# Designing a minibinder against a DUF317 protein

A tryptophan on a helix marks this site on a DUF317 domain-containing protein from the Terrabacteria group. All structures and binding outcomes here are computed predictions, not laboratory measurements.

Target: MVEGVAVPEDGERARPGVDPNSPGNGSPLFAALYGQLAPHPWRDPADDRDAYVYFHERSLALGWLSDVGAPRLWGMNDAGHEHPFADDTSLVTWFQVGLELAGADRPLTTLPTQPFLRCATEATQRLGTLNLSAVQLLLPVRDLAAVLAPEPALSPSLLTAGWFTPGDPRERATVRITLDSGRVPAVPAVAATLREQLDRADQDVFRCGEHSRGDHDPLTTRPPLSDQFWEGPPGHRVTFAGTLSEWSPDALGWLGGFLAELCARNGITTPVLLTASRTA

Starting minibinder: MSDLADVEFKELDEKAEELKEEYGPKNVRPYGAVASLESEDTLYLFGALEVRDPDTGEVFDVNVEEYVELN

Here is the predicted structure of the unmutated complex.
Amino acid sequence: MVEGVAVPEDGERARPGVDPNSPGNGSPLFAALYGQLAPHPWRDPADDRDAYVYFHERSLALGWLSDVGAPRLWGMNDAGHEHPFADDTSLVTWFQVGLELAGADRPLTTLPTQPFLRCATEATQRLGTLNLSAVQLLLPVRDLAAVLAPEPALSPSLLTAGWFTPGDPRERATVRITLDSGRVPAVPAVAATLREQLDRADQDVFRCGEHSRGDHDPLTTRPPLSDQFWEGPPGHRVTFAGTLSEWSPDALGWLGGFLAELCARNGITTPVLLTASRTA
Amino acid sequence: MSDLADVEFKELDEKAEELKEEYGPKNVRPYGAVASLESEDTLYLFGALEVRDPDTGEVFDVNVEEYVELN
Repeated sequence: MVEGVAVPEDGERARPGVDPNSPGNGSPLFAALYGQLAPHPWRDPADDRDAYVYFHERSLALGWLSDVGAPRLWGMNDAGHEHPFADDTSLVTWFQVGLELAGADRPLTTLPTQPFLRCATEATQRLGTLNLSAVQLLLPVRDLAAVLAPEPALSPSLLTAGWFTPGDPRERATVRITLDSGRVPAVPAVAATLREQLDRADQDVFRCGEHSRGDHDPLTTRPPLSDQFWEGPPGHRVTFAGTLSEWSPDALGWLGGFLAELCARNGITTPVLLTASRTA
Repeated sequence: MSDLADVEFKELDEKAEELKEEYGPKNVRPYGAVASLESEDTLYLFGALEVRDPDTGEVFDVNVEEYVELN
């Protein structure tokens, strides 16, 4: 359906043939939420605020939005409900922000994926009841590598892992976590090392049971991104099957940040696409 | 070398205890944390607590910023 000639839709952020994922300022951090959204029946039909507006407002209210004079976590780039490169009817919303990982007044040394995904899901939940089936995160691993602390023991991810490991084992969910380095075989090349690092890490958010290379485990959901934007395909990926402490934006966001750190420490210099899906 | 295993988020913990006293312990949860290393001895934390008011059902967030000494 989407092609190289744009046909604008009234009031929509994304248009056919136009790539809404321009680089913008900073390093792009992107999320796509998949599942079903049942609109709230009490929502005023005259209220035309969308996921972009709710994300922006919440980001600003929490003090996470870099605005005039005070960079915080991210600058707003774009968000929407439809995307010209999406061909999966389960796409609910997508969000993109710009990170100032270096050169900022208070540069980040880790990706704010946990607050980002929390904000994205909460913005989406203002529209309706969200039944989340999968999440995609595009992780700027190259830019993270430039600012990452040299000592792994200084990782904020490991210091905060306990916050995202609730004590009720009935909340653990069976998940598949796929890391994809696109046209470069960077992720498959370090898969065994990533697995060993996951096994040794002092955290209980994600327990990996097995992993496999992507030859026999194809990506089930194409990201709503042009290949040029994220340097993909031909789909160089590894899937880790295991359990997550809970199926939530908090645990998924924490895991995204931790895996980005591991990728950066293993010399990956490409963007990395993370796809997380719940399995039964 | 590093003693990050002993790192305490004192301002976050104090704010969380204050809110738990007011709203009940099951109604306060830390959920957002991003940190940056300001120096060899100092970690900056930007965190958030989710608070649910059990009387009104309202959910709101409280930000906490703190500098954590790494000694």

Each candidate is compared with the parent sequence, the best design so far, and its substitutions are kept only if it becomes the parent. Substituted positions are the binder's, and contact partners are the target's.

## The strands and their charged neighbors

What follows from Y to F at position 44, A to Y at 48 and E to I at 65? Binder Y44 hydrogen-bonds to target R106, A48 grazes W64, and E65 has no stable partner. The candidate scores below the parent sequence and has no reliable pose. Losing the hydroxyl or crowding position 48 could be responsible.

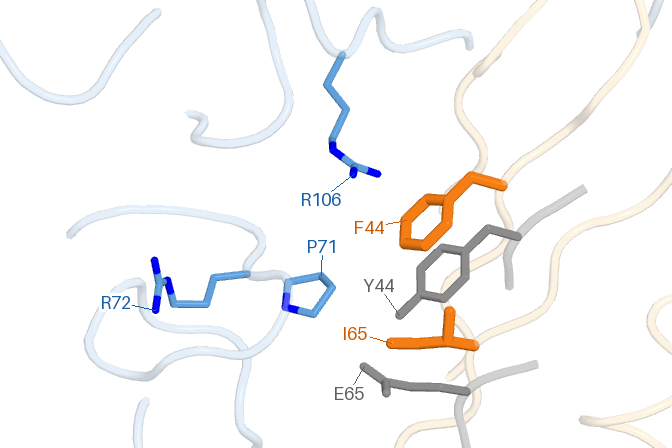
Y44F and E65I near target P71, R72 and R106, with old side chains gray, new ones orange and target residues blue. Only one of the repeated predictions is pictured each time, with dashes for its possible hydrogen bonds; the text follows the consensus of the predictions, so the two can differ.

Does E to Q at position 50 matter? The glutamate forms a salt bridge with target R118 but lies near the like-charged E122. The predicted effect is negative, and the binder's placement becomes uncertain. The attraction probably outweighs the repulsion.

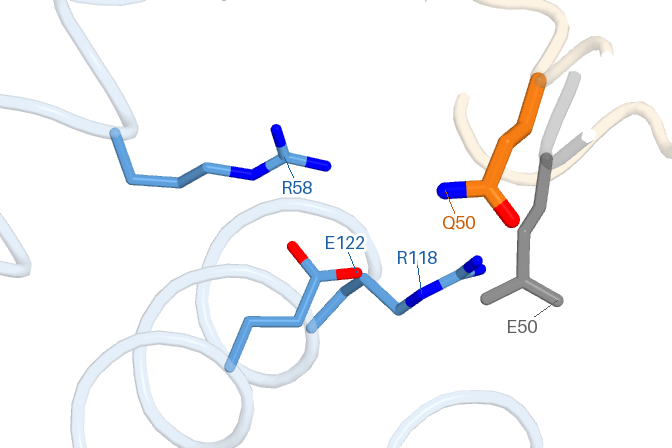
E50Q near target R58, R118 and E122.

What about R to E at position 29, A to Q at 35 and S to T at 36? Binder R29 pairs with target E246 and D250, A35 meets T109 and P156, and S36 touches L108. Binding is predicted to weaken, with no dependable pose. Reversing a charge beside acidic residues is one plausible cause.

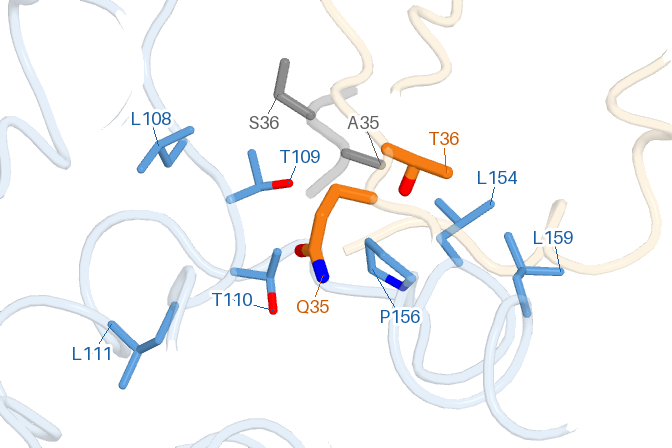
A35Q and S36T, overlaid on the earlier pose, near target L108, T109 and P156.

How do S to L at position 2, Y to E at 31 and A to Q at 35 fare? Binder S2 brushes target L154, Y31 rests against W64 and R118, and A35 against P156. The combination is expected to hurt and yields no convincing pose. Lost aromatic packing or crowding at 35 may explain this.

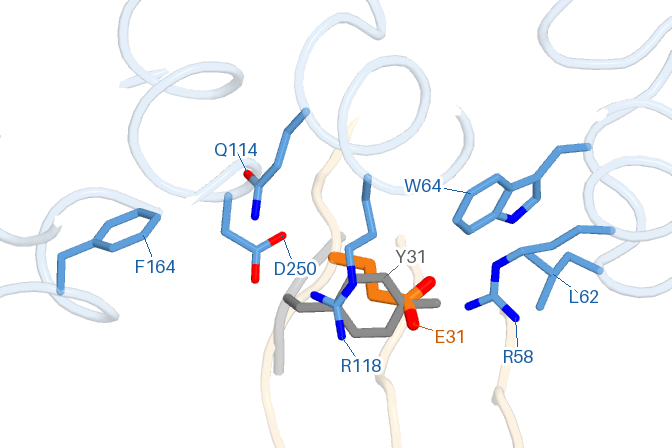
Y31E near target W64, Q114 and R118.

And L to I at position 43? The leucine only skims target L159. The score is essentially unchanged, so the parent stays. Isoleucine finds no lasting partner and binder Y44 loses its bond to R106, suggesting that neither contact contributes much here.

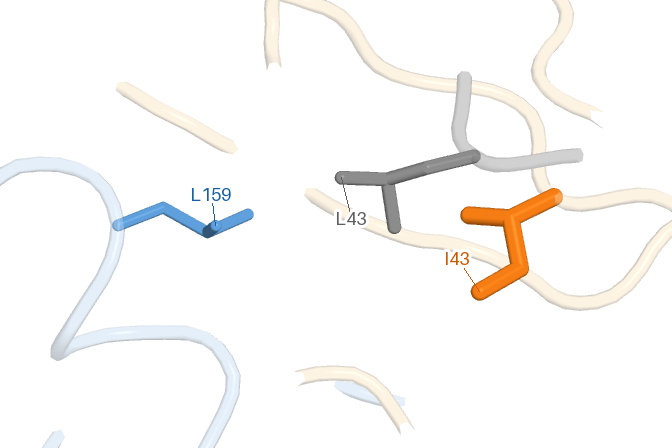
L43I near target L159.

## Across the sheet face

What comes of Y to E at position 31, A to I at 33 and E to Q at 38? Binder Y31 lies against target W64 and R118, A33 against T160 and W163, and E38 pairs with R106. The candidate is inferior by the score and has no trustworthy pose. Removing a ring and a salt bridge may be costly, though no substitution is isolated.

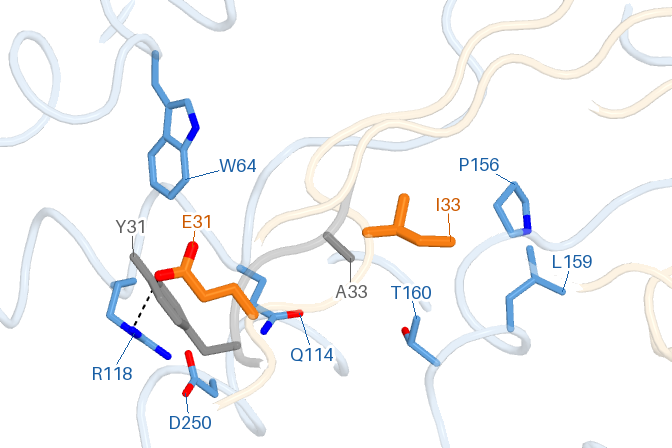
Y31E and A33I near target W64, R118 and T160.

What happens with D to G at position 6, D to N at 13, L to Y at 37 and F to R at 46? The aspartates lack stable contacts, the leucine grazes target T109 and A149, and the phenylalanine rests on W64 and L73. This candidate is predicted to bind far more tightly and becomes the parent sequence. Binder Y37 settles against T109 and A149, R46 hydrogen-bonds to the P71 backbone while retaining L73, and N13 brushes W163. Fuller packing and the new bond may share the credit.

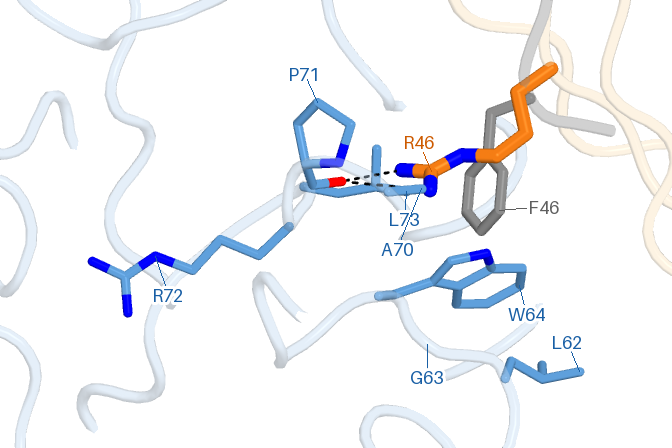
F46R near target W64, P71 and L73.

How about L to F at position 4, Y to F at 31, S to L at 36 and Y to W at 44? Binder L4 skims target L159, Y31 contacts W64 and R118, S36 touches R106 and L108, and Y44 grazes P71 and R106. The predicted effect is strongly negative. Binder F4 and W44 gain packing, but F31 trades W64 for L62, and A35 loses a backbone bond to T110. The added bulk may disturb the strand's fit.

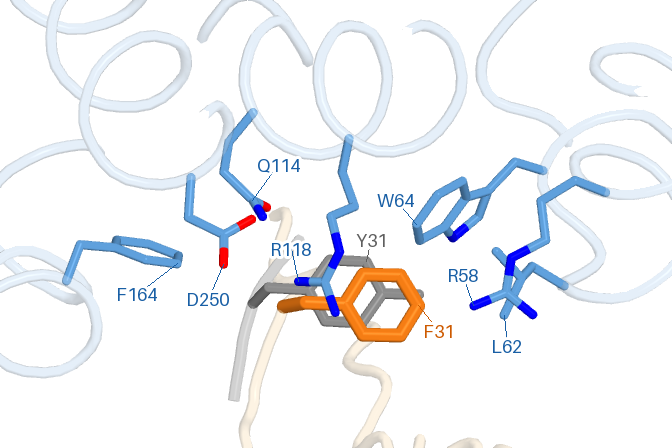
Y31F near target L62, W64 and R118.

What results from L to F at position 4, Y to I at 37, N to V at 63 and L to H at 70? Binder L4 skims target L159, Y37 contacts T109 and A149, N63 bonds to the L62 backbone, and L70 has no stable partner. The candidate scores level with the parent, which stays. Binder I37 makes a backbone bond with P107 and V63 meets W64, perhaps offsetting the lost contacts.

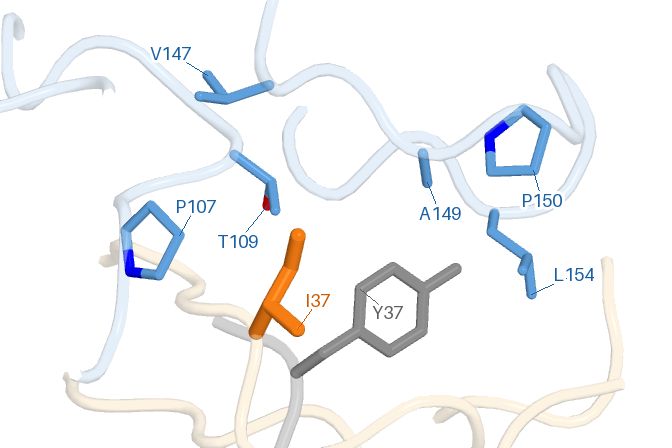
Y37I near target P107, T109 and A149.

## The first strand beside R118 and W163

What does P to I at position 30 do? The proline leans on target W163. The substitution is expected to help, and it carries forward. Isoleucine keeps that contact and adds a backbone hydrogen bond to R118, while the pose shifts and binder Y31 reaches R58. Replacing proline frees a backbone NH and relaxes the strand's geometry, which may permit this fit.

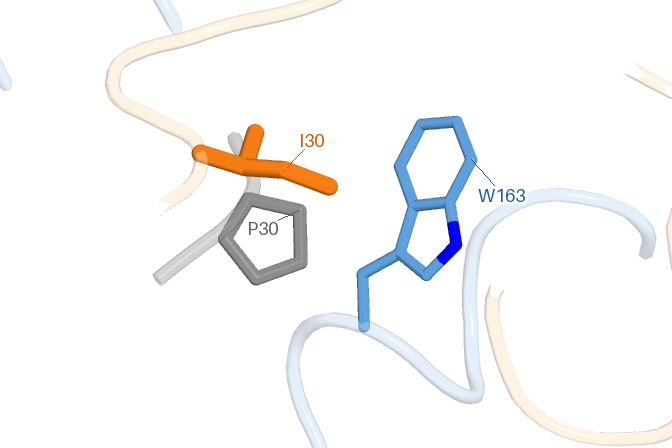
P30I beside target W163.

What about Y to K at position 31? The tyrosine now hydrogen-bonds to target R58 and E122 and also contacts L62, W64 and R118. The candidate is predicted to bind more weakly. The pose shifts, and lysine pairs with E122 but sits near the positive R58 and R118. Repulsion and the missing ring probably outweigh the salt bridge.

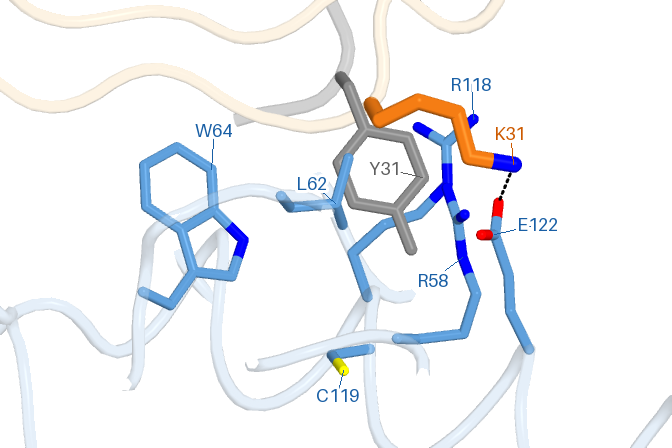
Y31K among target R58, W64, R118 and E122.

Does A to S at position 33 make a difference? The alanine touches target W163, and its backbone bonds to Q114. The candidate scores far below the parent. Serine keeps the bond but loses the packing as the pose shifts. A hydroxyl seems poorly suited to this nonpolar spot.

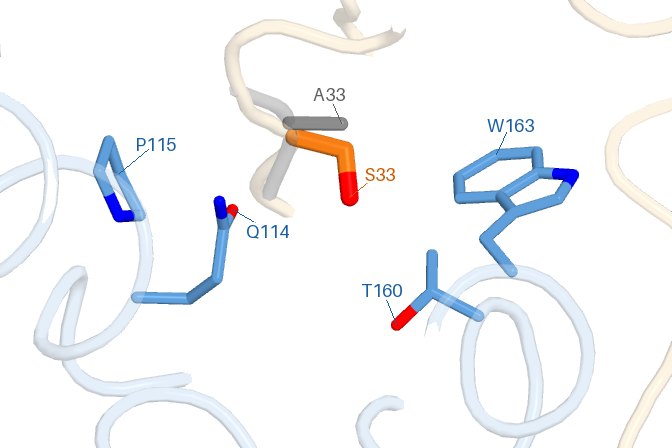
A33S near target Q114, T160 and W163.

## Between the helices and the loops

What follows from I to R at position 30, Y to R at 31 and L to M at 43? Binder I30 contacts target W163, Y31 sits between W64 and R118, and L43 touches P156. The predicted effect is sharply negative. The binder docks differently, with R30 at D78, R31 near P84 and S226, and M43 unpartnered. Target R118 plausibly repels the arginines from the original site.

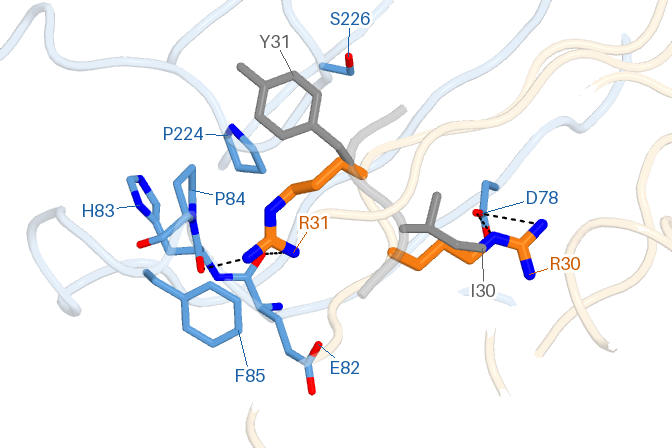
I30R and Y31R near target D78, P84 and S226, with the old binder overlaid on the new pose.

How do Y to M at position 31, E to S at 50 and N to P at 63 fare? Binder Y31 hydrogen-bonds to target R58 and E122, E50 now pairs with R58, and N63 bonds to the L62 backbone. The candidate is inferior by the score. Methionine preserves much of the packing, but all these polar links disappear, which likely explains the decline.

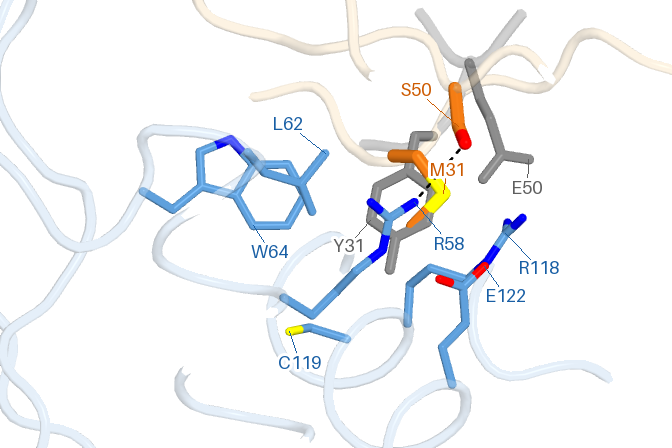
Y31M and E50S near target R58, W64 and E122.

And A to I at position 33, S to E at 36 and R to K at 46? Binder A33 touches target W163, S36 bonds to the T109 and T110 backbone, and R46 meets L73 and the R106 backbone. The candidate scores above the parent and replaces it. Binder I33 reaches T160 and F164, E36 and E38 both pair with R106, and K46 retains L73. Nonpolar filling and charge pairing may both contribute. Isoleucine at 33 also appeared in a weaker-scoring candidate, so context seems to matter.

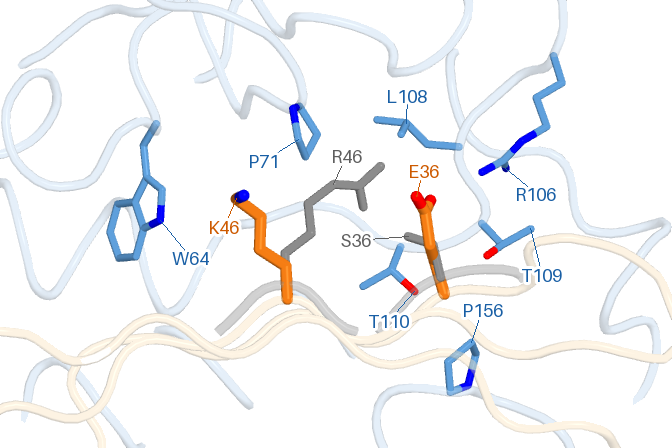
S36E and R46K near target P71, R106 and T109.

## What this target wants

That last candidate is the best overall, with a confidently modelled interface, and is predicted to bind far more tightly than the start.

Final minibinder: MSDLAGVEFKELNEKAEELKEEYGPKNVRIYGIVAEYESEDTLYLKGALEVRDPDTGEVFDVNVEEYVELN

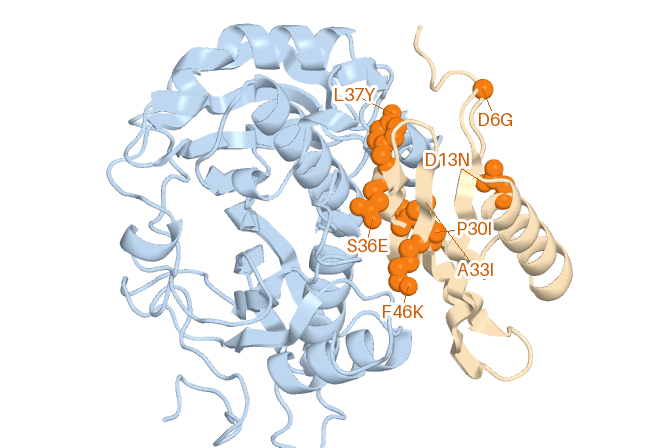
The final complex, target pale blue and binder pale orange, with side chains that differ from the start as orange spheres.

The predictions favor a first strand whose backbone bonds to target T110, Q114 and R118, with isoleucine at binder position 30 against W163 and F164, and a nonpolar residue at 33. They favor tyrosine at 31, whose ring packs among W64 and the arginines while its hydroxyl reaches E122. Glutamate suits position 50, near R58. With less certainty, they support glutamates at 36 and 38 facing R106, tyrosine or isoleucine at 37, and a long basic side chain at 46 over L73. They disfavor proline at 30, a charge at 31, serine at 33 and neutralizing position 50.